# Antibody Fv against an ACB domain-containing protein

The target is the ACB domain-containing protein of Porcisia hertigi.

Target sequence: MSAADFNAALAYVRSLPKERSAKIDNNTKLKFYSLYKQATEGDVKGPRPWAVKVEARAKWDAWNSCKGMSSDDAKAAYVKTLVAVLKARGIQLKFGAKVPSKL

Starting Fv, numbered sequentially along each chain: VH: EVQLVESGGGLVQPGGSLRLSCAASGYDITSDDIHWVRQAPGKGLEWVGYNDPAIDSTNYNEKFKGRFTISSDKSKNTAYLQMNSLRAEDTAVYYCSRASYFTPIEYWGQGTLVTVSS VL: DIQMTQSPSSLSASVGDRVTITCRASQAIYKVLAWYQQKPGKAPKLLIYSASRLETGVPSRFSGSGSGTDFTLTISSLQPEDFATYYCQEDLNFRITFGQGTKVEIK

All structures and binding effects described here are computed predictions, and none is an experimental result.

## The light CDR3 and heavy CDR2 contacts

The first candidate is light L92Y. The leucine rests against target L10 and A11, and its backbone hydrogen-bonds to target R14. The swap is predicted to destabilize the complex severely, so the starting design remains the current lead. The tyrosine version has no reliable bound structure from which to read contacts. One possibility is that the ring is too bulky to lie against this target helix.

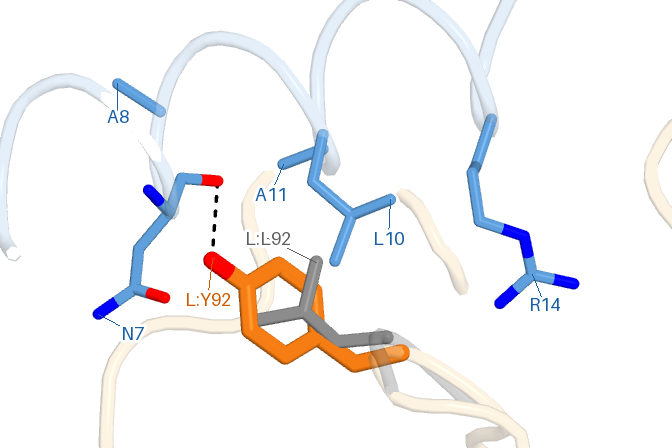
Light L92Y near target L10, A11 and R14, with the old side chain in gray, the new one in orange and target residues in blue. The close-ups each come from a single predicted structure, whose polar contacts are dashed; a bond that most other predictions lack is treated as absent in the text.

Heavy D52L replaces an aspartate that forms salt bridges with target K37 and K59 and a hydrogen bond with target Y33. This candidate is expected to be a far weaker binder and is dropped. Its placement on the target is uncertain, but the chemistry suggests a cause: leucine is close to aspartate in shape, yet its side chain can neither balance the lysines' charge nor accept a hydrogen bond.

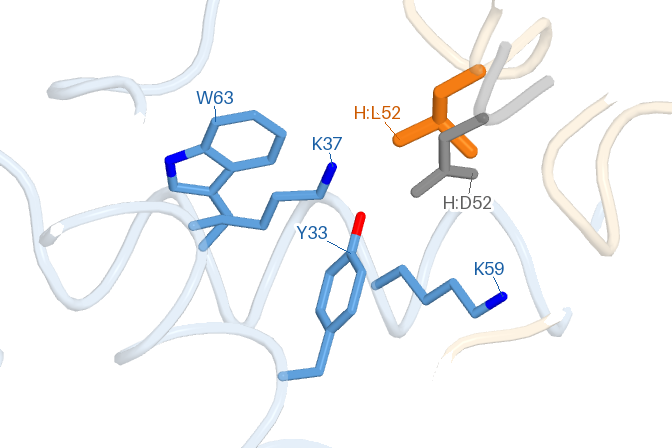
Heavy D52L with target Y33, K37, K59 and W63.

## The heavy CDR3 loop

Heavy F102 lies against target V13, K29 and F32, and the swap F102Q turns its ring into a polar amide. The modelled interface deteriorates, and the phenylalanine stays. Glutamine reaches only V13. Although heavy T103 picks up target K18, heavy Y101 loses target Y33 and heavy D52 loses its salt bridge to target K59. The ring probably supplies a broad nonpolar surface that also helps seat the rest of the heavy chain.

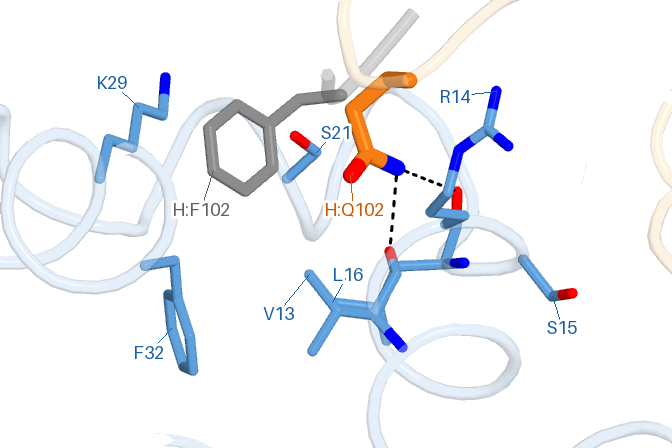
Heavy F102Q among target residues including V13, K29 and F32.

Heavy E106Y exchanges a glutamate, salt-bridged to target K18, for an uncharged aromatic residue. Predicted binding is essentially unchanged, and the swap is not kept. The tyrosine finds no lasting partner on the target, while heavy T103 comes into contact with K18. The salt bridge seems dispensable, perhaps because light E55 also pairs with that lysine.

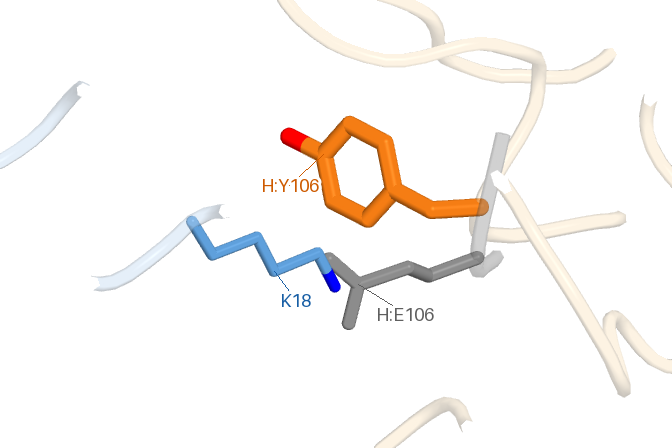
Heavy E106Y beside target K18.

Heavy Y101F removes the hydroxyl from a residue that sits against target Y33 and Y36 and hydrogen-bonds through its backbone to target R14. The swap is predicted to boost binding greatly, and this candidate becomes the current lead. Phenylalanine keeps those contacts and adds target F32, while light Y49 gains a hydrogen bond to the backbone of target K18. Burying a hydroxyl without a good partner is costly, so this aromatic pocket likely suits a plain ring better.

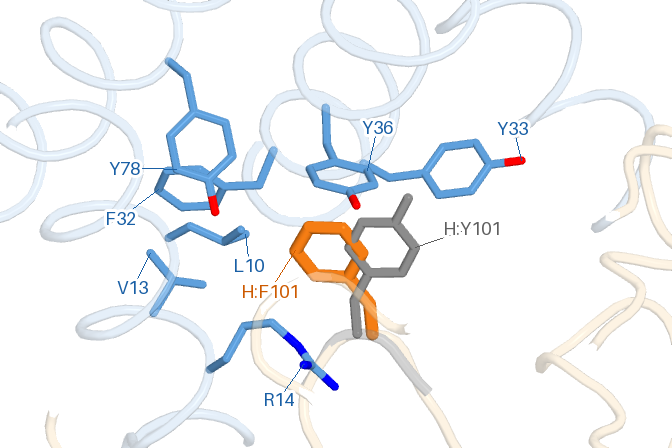
Heavy Y101F with target R14, F32, Y33, Y36 and Y78.

## Around target Y36, W60 and W63

Light N93 meets the target through a backbone hydrogen bond to target Y36, and N93G strips away its side chain. The swap is expected to hurt badly, so the current lead keeps asparagine. Glycine makes the same hydrogen bond, which leaves the result unexplained by contacts. Its extra flexibility may make the light CDR3 loop harder to hold in its bound shape.

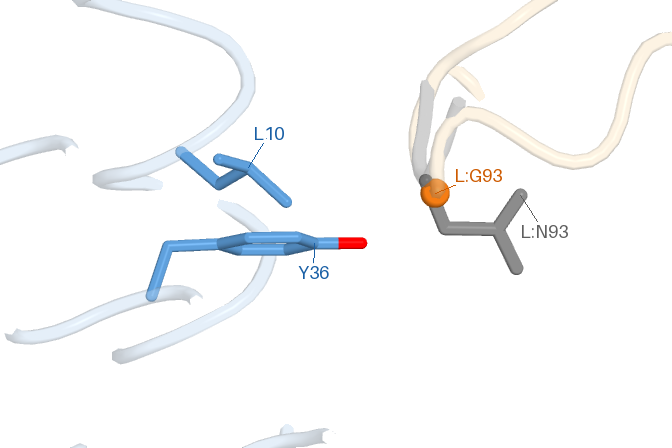
Light N93G next to target L10 and Y36.

In heavy CDR2, I55V shortens a side chain that leans on target W60 and W63. The modelled interface improves, and the swap joins heavy Y101F in the current lead. Valine still touches both tryptophans, and the framework residue heavy K74 now reaches target A56. The smaller branched side chain may let this part of the heavy chain settle more comfortably without giving up its hydrophobic contact.

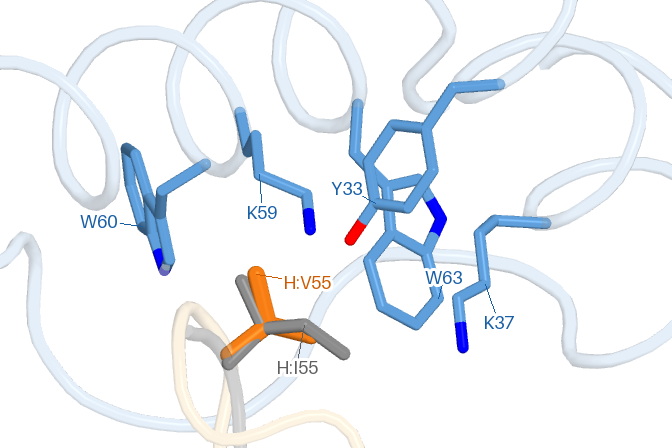
Heavy I55V with target residues including K37, W60 and W63.

## The light chain along target L10 to E19

Light R53Y alters a CDR2 arginine that, in the current lead, lies against target P17. The candidate is expected to bind about as well as before and is not adopted. Tyrosine also rests on P17, as light Y49 now does, but heavy K74 lets go of target A56 and light L92 of target L10. The proline appears to accept either neighbor, with gains and losses roughly cancelling.

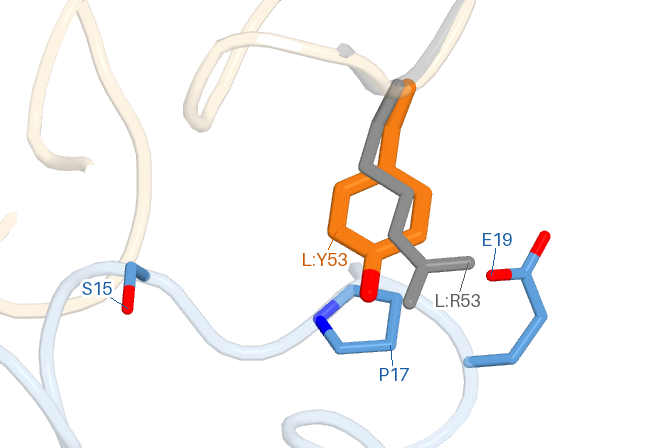
Light R53Y alongside target S15, P17 and E19.

Light S50 touches target S15 and hydrogen-bonds to its backbone. Placing a large ring here with S50F is predicted to diminish binding, and serine is retained. Phenylalanine still touches S15, but the hydrogen bond to its backbone now comes from light R53. Light Y49 loses its hydrogen bond to target K18, heavy D52 its salt bridge to target K59, and heavy K74 its contact with target A56. Such scattered losses suggest that the ring shifts the whole Fv.

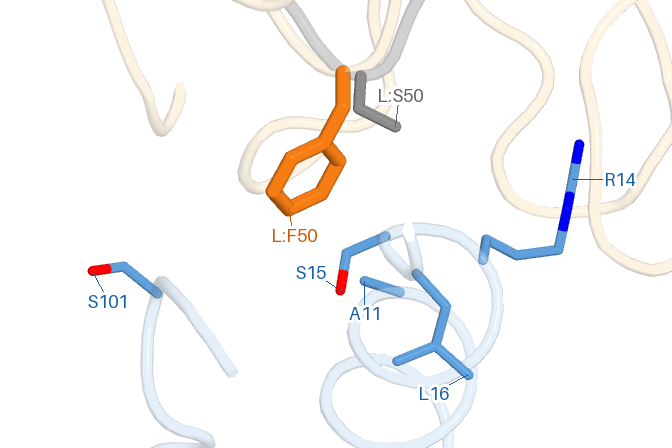
Light S50F near target A11, R14, S15 and L16.

Light V32L lengthens a CDR1 side chain whose only partner is target A11. The result is expected to be a weaker binder, leaving the current lead as it is. Leucine spreads over target A11, R14 and S15, and heavy F101 gains contact with target L10 and R14. However, light L92 comes away from target L10 and A11, and light Y49 loses its hydrogen bond to target K18. The longer side chain seems to win its contacts by displacing useful neighbors.

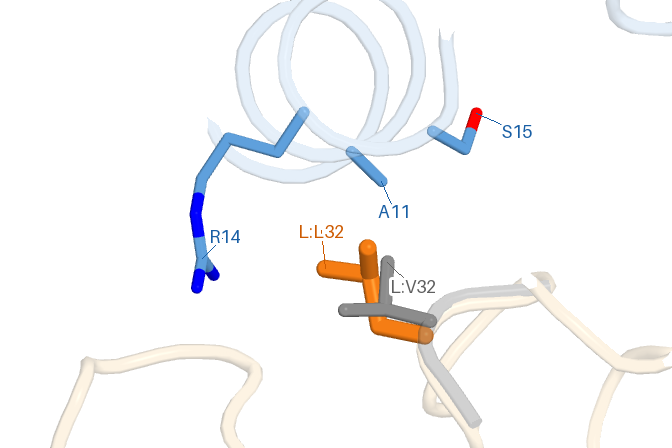
Light V32L with target A11, R14 and S15.

Light S50D puts a negative charge in place of the serine that hydrogen-bonds to the backbone of target S15. The modelled interface deteriorates sharply, and the swap is discarded. Aspartate touches S15 without that bond. In the heavy chain, D52 loses its salt bridge to target K59, K74 loses target A56, and F102 loses target S21. Like phenylalanine, a charged aspartate side chain cannot donate a hydrogen bond, and a carboxylate close to backbone carbonyls probably adds a further penalty.

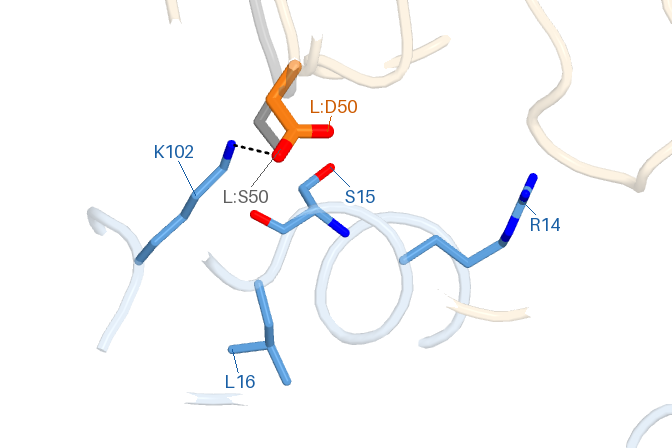
Light S50D beside target R14, S15 and L16.

Light L92P introduces proline where leucine covers target L10 and A11 and makes a backbone hydrogen bond to target R14. It is predicted to destabilize the complex and is not carried forward. Proline only grazes those residues. Light V32 gains target R14 and S15, but light Y30 loses target N7 and light Y49 its hydrogen bond to target K18. Together with the tyrosine result, this suggests that the site needs both leucine's moderate reach and its backbone geometry.

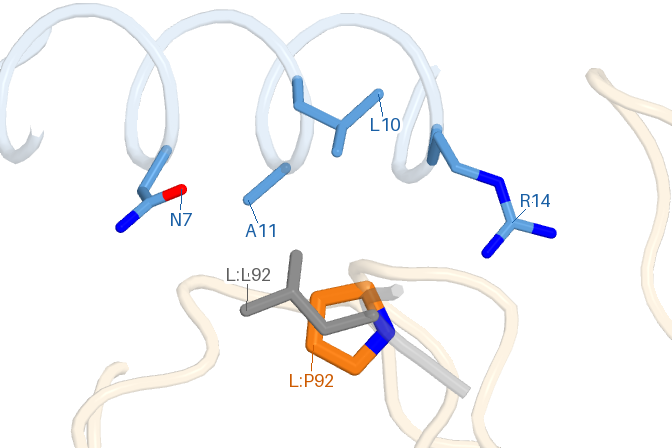
Light L92P with target N7, L10, A11 and R14.

## The heavy chain near target K59 and K18

Heavy D52W sets a large indole in place of the aspartate that contacts target Y33 and pairs with target K37 and K59. The swap is expected to hurt, and aspartate stays. Tryptophan gives up the polar bonds and lies against target A56, K59, W60 and W63. Heavy CDR1 changes partners too: D28 leaves target E55 for a salt bridge with target K53, while T30 loses target A56 and K59. The added surface may compensate in part, but neither tryptophan nor leucine appears able to stand in for the charge.

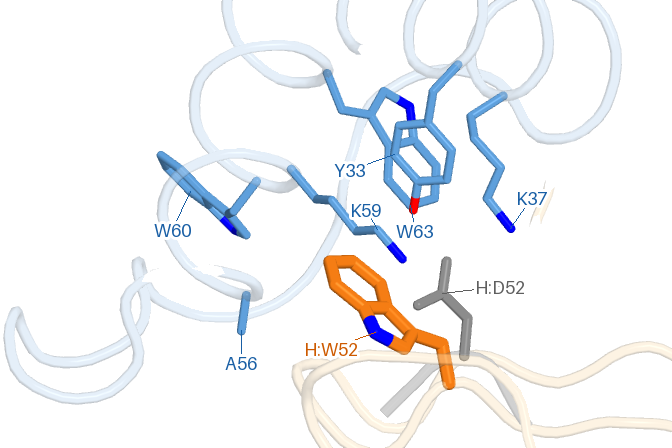
Heavy D52W among target Y33, K37, A56, K59, W60 and W63.

Heavy A54 is tucked against target A56 and K59, and A54E brings an acidic side chain near that lysine. The swap is predicted to diminish binding steeply and is set aside. Glutamate touches the same residues but forms no salt bridge. Heavy T30 loses its hold on target A56 and K59, though heavy Y50 gains a hydrogen bond to target E41. The likely problem is a long, unpaired charge in a space suited to a methyl group.

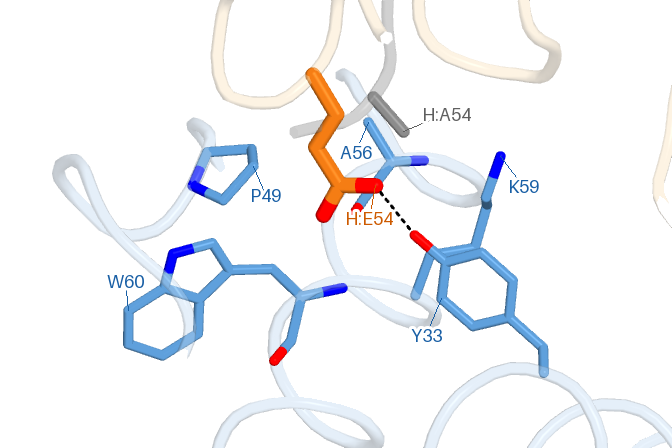
Heavy A54E with target residues including A56, K59 and W60.

Heavy T103Y enlarges a CDR3 residue that only brushes target R14 and K18. The predicted effect on binding is neutral, and the current lead keeps threonine. Tyrosine hydrogen-bonds to target S21 and to the backbone of target L16, P17 and K18, and it lies against L16, K18 and S21. Meanwhile, heavy D52 loses its salt bridge to target K59 and heavy F101 loses target Y78. The new contacts may simply be offset by these losses at sensitive positions.

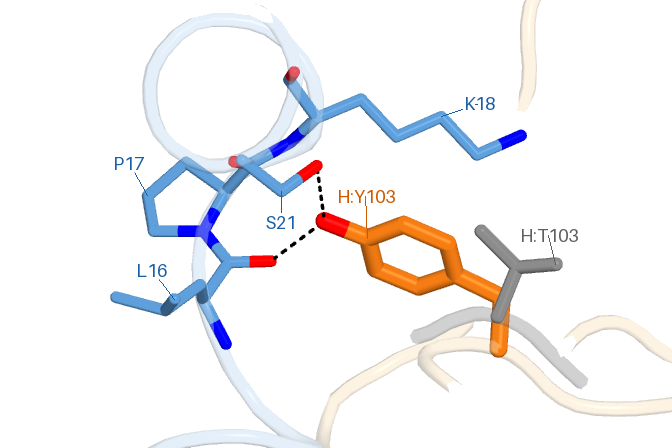
Heavy T103Y alongside target L16, P17, K18 and S21.

## The whole interface

The best design carries heavy I55V/Y101F with an unchanged light chain, and it is expected to be a much stronger binder than the starting Fv.

Final sequence: VH: EVQLVESGGGLVQPGGSLRLSCAASGYDITSDDIHWVRQAPGKGLEWVGYNDPAVDSTNYNEKFKGRFTISSDKSKNTAYLQMNSLRAEDTAVYYCSRASFFTPIEYWGQGTLVTVSS VL: DIQMTQSPSSLSASVGDRVTITCRASQAIYKVLAWYQQKPGKAPKLLIYSASRLETGVPSRFSGSGSGTDFTLTISSLQPEDFATYYCQEDLNFRITFGQGTKVEIK

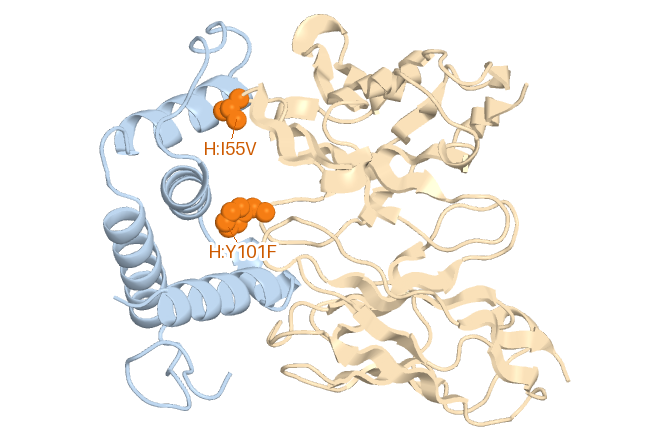
The final complex, with the target in pale blue, the Fv in pale orange and the side chains of heavy I55V/Y101F as orange spheres.

The predictions favor nonpolar rings in heavy CDR3: F101 in the pocket lined by target V13, F32, Y33, Y36 and Y78, and F102 against target V13 and K29. In heavy CDR2, they favor an aspartate at position 52 to pair with target K37 and K59, a small alanine at 54, and a compact valine at 55 against target W60 and W63.

On the light chain, the modelled interface prefers modest side chains along the target helix that carries A11, R14 and S15. That means valine at 32, a hydrogen-bonding serine at 50 and leucine at 92, followed by asparagine rather than glycine at 93. Light R53, heavy T103 and heavy E106 each tolerate tyrosine without a predicted gain.

The predictions argue against adding bulk along that helix, placing acids at light 50 or heavy 54, removing the charge at heavy 52, and putting proline at light 92. Extra contacts alone do not promise stronger predicted binding, and both retained swaps trim a side chain while preserving what it already touches.